# Editing an antibody against a plant SAM domain-containing protein

The target is a SAM domain-containing protein from land plants (Embryophyta): MYTALTLKAESVDNFLQSLGLEKYAITFQAEEVDMAALVHMTDEDLKAIGIPMGPRKKIILALETRI

The starting antibody Fv, with heavy (H:) and light (L:) chains each numbered sequentially and target residues left unprefixed, is: VH: QVQLQQSGAELVRPGTSVKISCKASGYTFTDNIMGWVKQRPGHGLEWIGDIDPKDGDTNYNEKFKGKATLTADTSSSTAYMQLSSLTSEDSAVYFCATRYEQEAYWGQGTTLTVSS VL: DIQMTQSSSSFSVSLGDRTTITCKASEDINGKLAWFQQKPGNAPRLLISGTSFRLTGVPSRFSGSGSGKDYTLSITSLQTEDVATYYCQQTYSDPLTFGGGTKLEIK

Computed backbone of the complex, before any changes:
């Protein structure tokens, strides 16, 4: 599946910055999550690494780029 | 503010082609994927495919390969879908749709009637 | 192709009641499930993306849940404006596919 979610995001850091979530970048770095892994993460996965509900919603919705 | 404006209804004969337009405004056209959806009475919603206007890259539902051709004109911020070799099975309402800032926006729909 | 099955084509429900609409995928779709509402003469409206995340302006009486192959849309305290057809869509793999739709009616 190709998605356009990364038209402007080349890394997890860039993706998070585009959402105003740069303070969580270290959490993803510590878990060694890259964009290839991120696009497959569920809400449960994000919760498991400690991402709060508001940021999780932003991340999940931003990963859905197609209709 | 975001708007997708589709071209008007079409009444055409079998065997012809038609080109439906979807003009985008209120956002940067090349930043987002444009999808196309078919709706026939009794057949629900079918995904036709989508196009990335930035580079023209397309993804098609195999069912619509050879039937639908998706293009985008960045100078006019307009996406197009051409339907070829029309039959009565192509009579439907067609929608363009995009995701922008995590929201969804749809064109108003274009009704195509293929009548002999 | 991933088939999306909505087992009920229509429901008749009383105002103020709770109802659920189900959607079953032929394969695990990893939570990549959207719900759309459509009223006659209108384009579909995206209600929920990513299984459970409501879009802006969607009333909290709409909620989504599920995992794997099995997903539900719940509507509590049904209102007259909720009369519509509801479609699920998987966004996990191409071709993106919709369920057959479930029409809600007021009895």

All structures and outcomes here are computed predictions, not measurements.

## H:D31N/L:S49G

Say we engineer H:D31N/L:S49G into the binder. H:D31, in CDR-H1, has no lasting target contact, while framework residue L:S49 grazes L61 and E64. Gain, loss or no real change in predicted binding?

A gain, making this candidate the current lead. H:N31 also stays clear, L:G49 brushes only L61, and H:D55 gains a salt bridge to K8. Removing the serine side chain may ease crowding, though neither edit is tested alone.

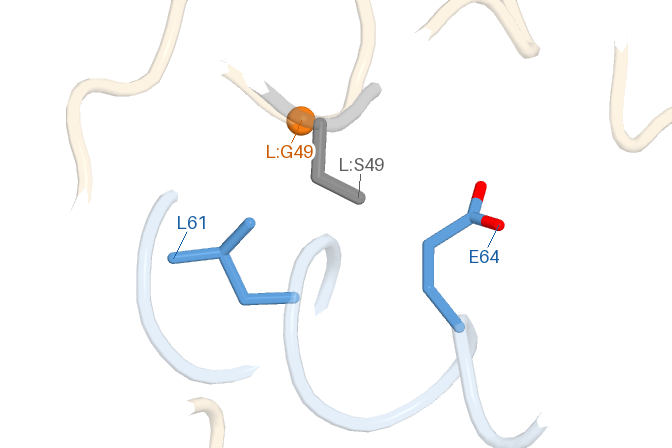
L:S49G beside L61 and E64, with the old side chain gray, the new one orange and target residues blue. In every panel, a dashed line is a polar contact in that particular model; the text follows the consensus of the predictions, so the two can differ.

## L:F53Y/L:Y92K

L:F53, in CDR-L2, lies against D43, K57, I60 and L61, while L:Y92, in CDR-L3, skims Y2 and T3. If we introduce L:F53Y/L:Y92K, should we expect improvement?

No, expect no meaningful change, so the lead stands. The tyrosine keeps those contacts, reaches target M53 and hydrogen-bonds to D43, while L:K92 just brushes Y2. The new bond may merely repay the cost of taking both groups out of water.

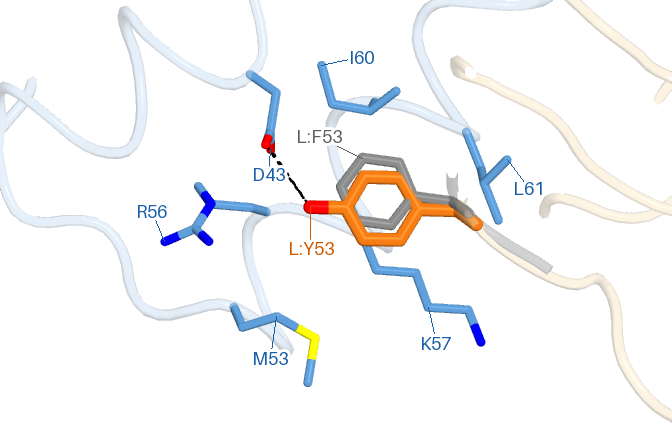
L:F53Y with D43, M53, K57, I60 and L61.

## H:R99S/L:G49K

H:R99, in CDR-H3, hydrogen-bonds to the E64 backbone and rests on E64, T65 and I67. L:G49 grazes L61. Is H:R99S/L:G49K a predicted improvement over the current lead?

No, it is a large step backward, with no reliable binding arrangement found. Serine probably cannot match arginine's reach to the target's C-terminal loop, and lysine may crowd L61. Either could be responsible.

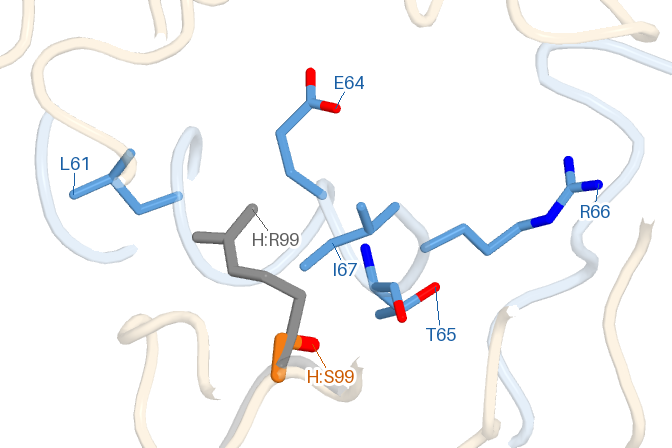
H:R99S overlaid on the earlier design's pose, with L61 and E64 through I67.

## H:D52L/H:E101K/L:G49S

Suppose we make H:D52L/H:E101K/L:G49S. H:D52, in CDR-H2, forms a salt bridge with K8, H:E101 has no stable contact, and L:G49 brushes L61. Does predicted binding rise, fall or hold?

It falls. Neither H:L52 nor H:K101 engages the target, and L:S49 again grazes L61 and E64. H:R99 adds contact with R66, but leucine cannot pair with K8's charge, a likely contributor to the loss.

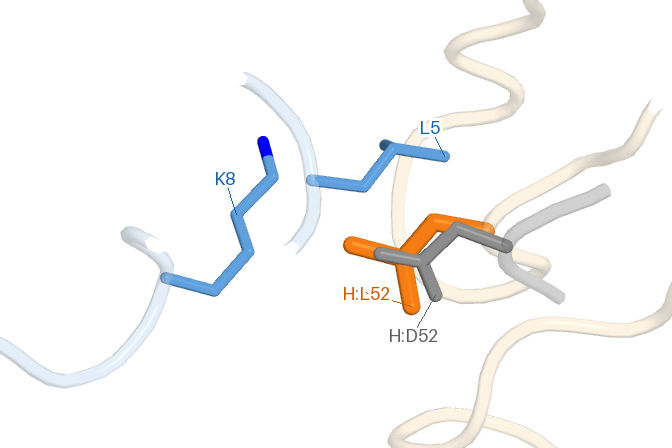
H:D52L near L5 and K8.

## H:A97V/L:G50D/L:R54S

H:A97, at the base of CDR-H3, sits against I67. In CDR-L2, L:G50 skims I60 and the L:R54 backbone hydrogen-bonds to K57. Should we expect H:A97V/L:G50D/L:R54S to help?

No, expect a steep decline, with no dependable model of the complex. Two very small residues grow, so crowding is plausible, as is the cost of placing a charge beside hydrophobic I60.

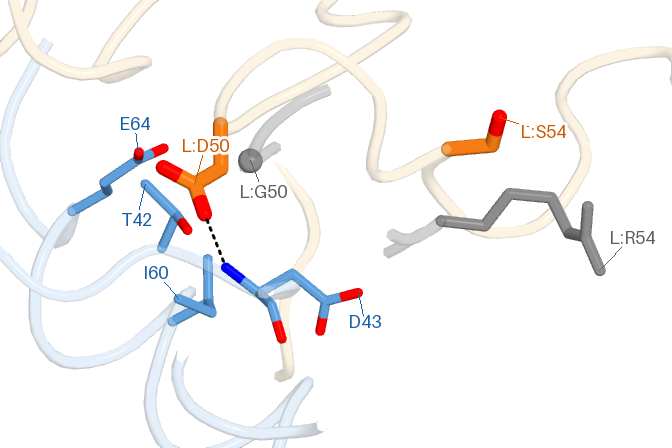
L:G50D and L:R54S with T42, D43, I60 and E64.

## L:L55S/L:Y92H

L:L55, in CDR-L2, covers L61, and L:Y92 lightly touches Y2 and T3. Is L:L55S/L:Y92H predicted to beat the current lead?

No, it is a step backward. Both positions lose contact and the binder shifts. E64 trades its bond with L:T91 for bonds with H:R99 and L:G50, and H:Q102 leaves A62. Since an earlier candidate tolerated losing L:Y92, the missing leucine-to-leucine contact is the likelier cause.

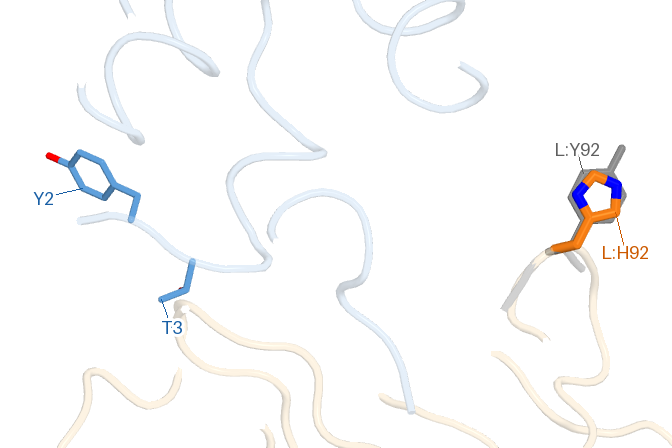
L:Y92H near Y2 and T3.

## H:D52K/L:G49S/L:Y92A

Say we build H:D52K/L:G49S/L:Y92A, changing K8's salt-bridge partner, the glycine beside L61 and the tyrosine skimming Y2 and T3. Predicted gain, loss or neither?

A loss. The binder shifts, H:K52 and L:A92 make no lasting contact, and H:D55 also loses its bridge to K8. Lysine probably repels K8, although both losing candidates at H:52 also restore L:S49, which clouds the blame.

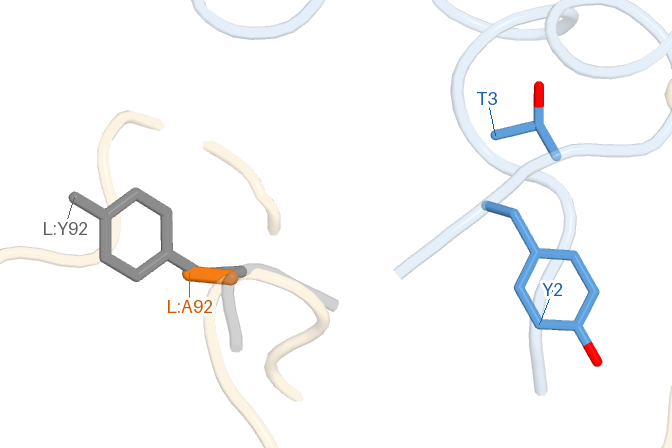
L:Y92A near Y2 and T3.

## L:T91V/L:D94N

In CDR-L3, L:T91 hydrogen-bonds to E64 and L:D94 forms a salt bridge with R66. If we introduce L:T91V/L:D94N, should the prediction improve?

No, expect little change, and the lead stays. Valine rests against E64, which now bonds with H:R99 and the L:G50 backbone. Asparagine hydrogen-bonds to R66 and, through its backbone, to T3. These replacements seem to make up for the lost bonds.

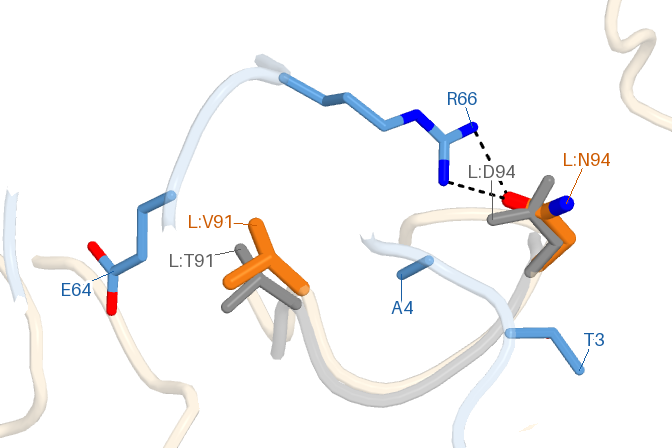
L:D94N and L:T91V with T3, A4, E64 and R66.

## H:A97L/H:Q102M/L:K32Y

H:A97 meets I67, H:Q102 in CDR-H3 leans on helical L61 and A62, and L:K32 in CDR-L1 grazes V39, M41 and E64. Does H:A97L/H:Q102M/L:K32Y improve on the lead's predicted binding?

No, it falls far behind, and no trustworthy pose emerges. Enlarging H:A97 again accompanies a collapse, suggesting little room beside I67, though a bulky ring at L:32 could also interfere.

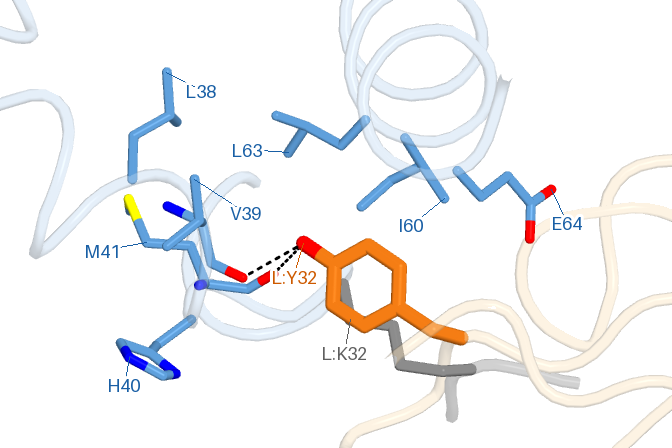
L:K32Y with V39, H40, M41, I60 and E64.

## L:G31H/L:F53V

Suppose we engineer L:G31H/L:F53V. L:G31, in CDR-L1, has no regular target contact, while L:F53 spans D43, K57, I60 and L61. Which way does predicted binding move, if at all?

Up, and this becomes the current lead. Histidine settles against T42, and valine keeps K57, I60 and L61 while releasing D43. L:K32 gains a salt bridge to E64, and L:R54 loses its backbone bond to K57. The added T42 contact may help, and the helix apparently needs no aromatic ring at L:53.

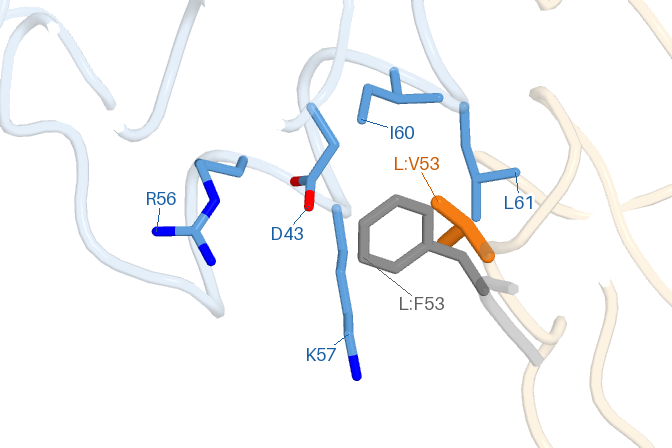
L:F53V with D43, K57, I60 and L61.

## H:N31D/H:D57K/L:D94W

H:N31 stays clear of the target, H:D57 in CDR-H2 brushes K8, and L:D94 pairs with R66. With H:N31D/H:D57K/L:D94W, should we expect a better binder?

Yes, improvement is expected, and the candidate takes the lead. Tryptophan lies across T3, A4 and R66 and makes a backbone-to-backbone hydrogen bond with Y2. The H:D31 and H:T30 backbones bond to K8, while H:K57 makes no stable contact. L:K32 gives up its E64 bridge and meets L5. Broader contact with the N-terminal loop plausibly outweighs the lost salt bridges, though the credit cannot be divided among the edits.

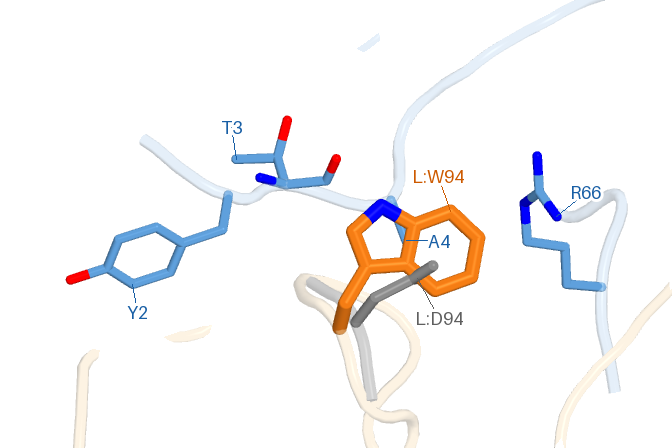
L:D94W with Y2, T3, A4 and R66.

## H:I33F/H:A104V/L:S93T

Three light contacts change here: H:I33 (CDR-H1) with T65 and R66, H:A104 (CDR-H3) with I67, and L:S93 (CDR-L3) with Y2 through A4. Is H:I33F/H:A104V/L:S93T a predicted improvement?

No, it is a setback. Phenylalanine presses on T6, K8, T65 and R66, valine meets I67, and threonine changes little. However, H:R99 swaps its bonds to the L61 and E64 backbones for one to R66, and H:Q102 leaves K58. The extra bulk may displace CDR-H3.

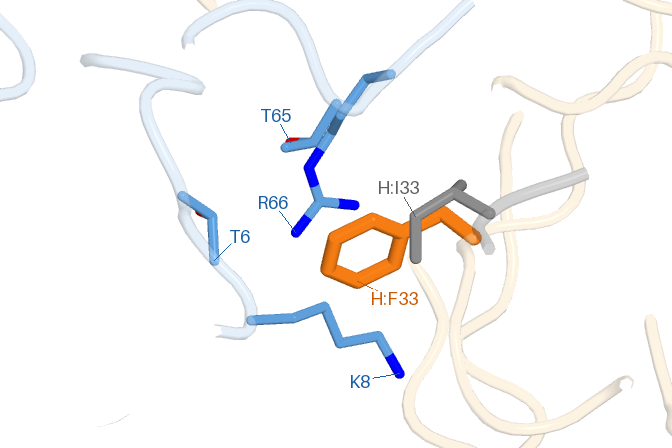
H:I33F with T6, K8, T65 and R66.

## H:T30E/H:A97Y/L:S93T

Say we make H:T30E/H:A97Y/L:S93T. The H:T30 backbone in CDR-H1 bonds to K8, H:A97 sits against I67, and L:S93 skims Y2 through A4. Gain, loss or no real change in the prediction?

A large loss. None of the new residues holds a contact, and the backbone bonds from H:W47 to I67 and L:W94 to Y2 disappear. Tyrosine probably crowds out I67, consistent with the valine and leucine candidates at H:97.

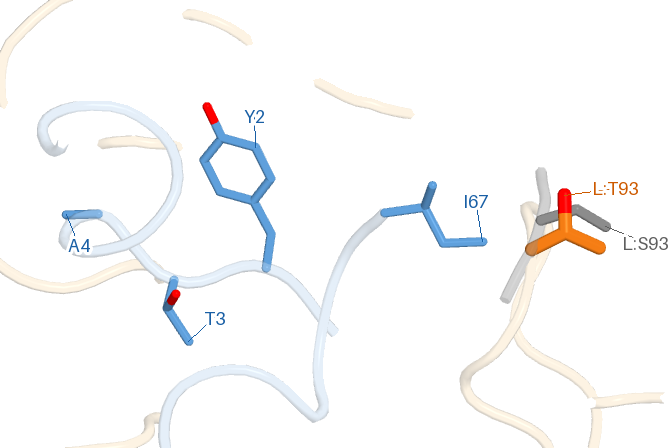
L:S93T with Y2, T3, A4 and I67.

## H:Q102E/L:N30D/L:G49S

H:Q102 rests on K58, L61 and A62, L:N30 in CDR-L1 hydrogen-bonds to the H40 backbone, and L:G49 brushes I60 and L61. Should we expect H:Q102E/L:N30D/L:G49S to improve binding?

No, expect a decline. Glutamate loses A62 and forms no salt bridge with K58, aspartate still bonds to H40, and serine edges toward E64. Elsewhere, H:T30, L:Y92 and L:W94 lose contacts with K8, L5 and Y2. Partly burying new charges may be costly, but the contacts do not single out a cause.

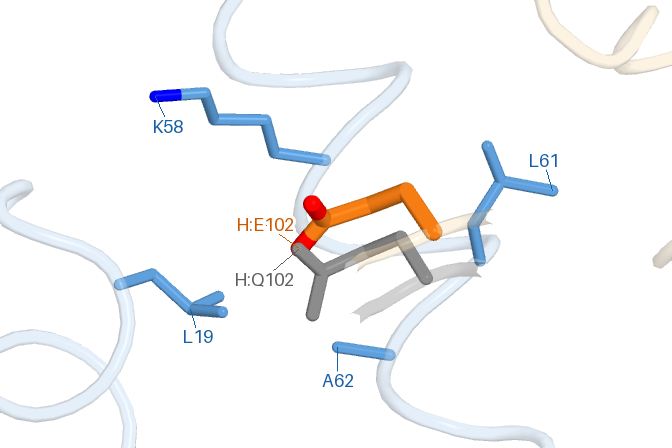
H:Q102E with L19, K58, L61 and A62.

## L:V53M/L:S93T

L:V53 lies against K57, I60 and L61, and L:S93 grazes Y2 through A4. Is L:V53M/L:S93T predicted to outdo the current lead?

No, it is on par and is not carried forward. Methionine adds D43, threonine rests on M1 through T3, and L:R54 regains its backbone bond to K57. As with tyrosine at L:53, extra contact seems to bring no net benefit.

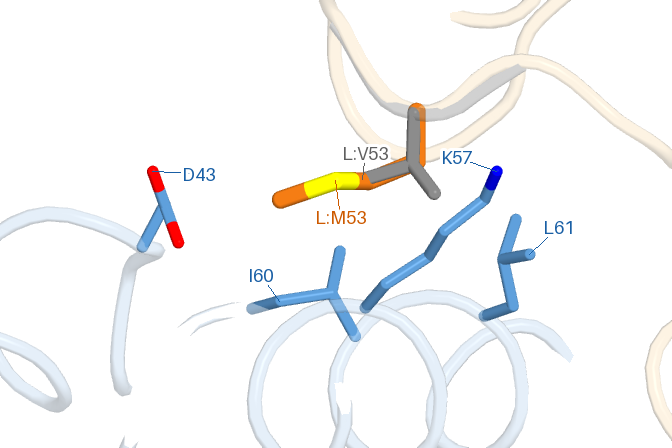
L:V53M with D43, K57, I60 and L61.

## What this target wants from a binder

The best design carries H:D57K/L:G31H/L:S49G/L:F53V/L:D94W and is predicted to bind far better than the start, with a confidently modelled interface: VH: QVQLQQSGAELVRPGTSVKISCKASGYTFTDNIMGWVKQRPGHGLEWIGDIDPKDGKTNYNEKFKGKATLTADTSSSTAYMQLSSLTSEDSAVYFCATRYEQEAYWGQGTTLTVSS VL: DIQMTQSSSSFSVSLGDRTTITCKASEDINHKLAWFQQKPGNAPRLLIGGTSVRLTGVPSRFSGSGSGKDYTLSITSLQTEDVATYYCQQTYSWPLTFGGGTKLEIK

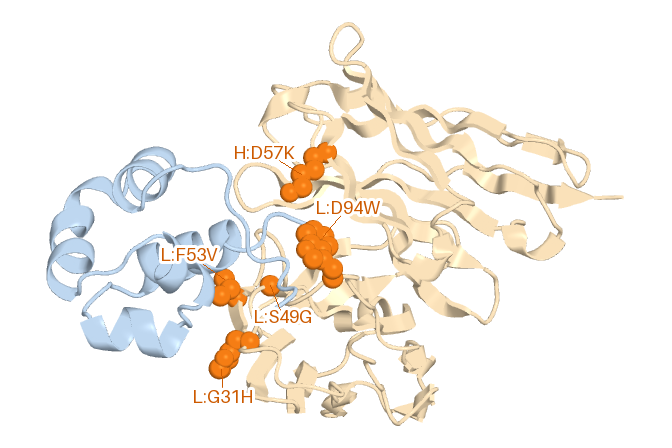
The final complex, with the target pale blue, the binder pale orange and side chains that differ from the start as orange spheres.

The predictions favor a snug site for the target's terminal I67, formed by small H:A97 with H:W106, L:F36 and L:L96, while H:W47 bonds to its backbone. Nearby, long H:R99 reaches the L61 and E64 backbones, and acidic H:D50 pairs with R66.

Along the K57 to A62 helix, they favor leucine at L:55, neutral glutamine at H:102 and glycine at L:49. Valine is enough at L:53. At the N-terminal loop, they favor tryptophan at L:94 and an acid at H:52 facing K8, while L:N30 and L:H31 hold H40 and T42.

The changes to avoid are enlarging H:A97, shortening H:R99 or L:L55, removing the acid at H:52, and adding bulk or charge at the small positions L:49 and L:50. Each accompanies a predicted loss, but always alongside other edits, so these remain inferences.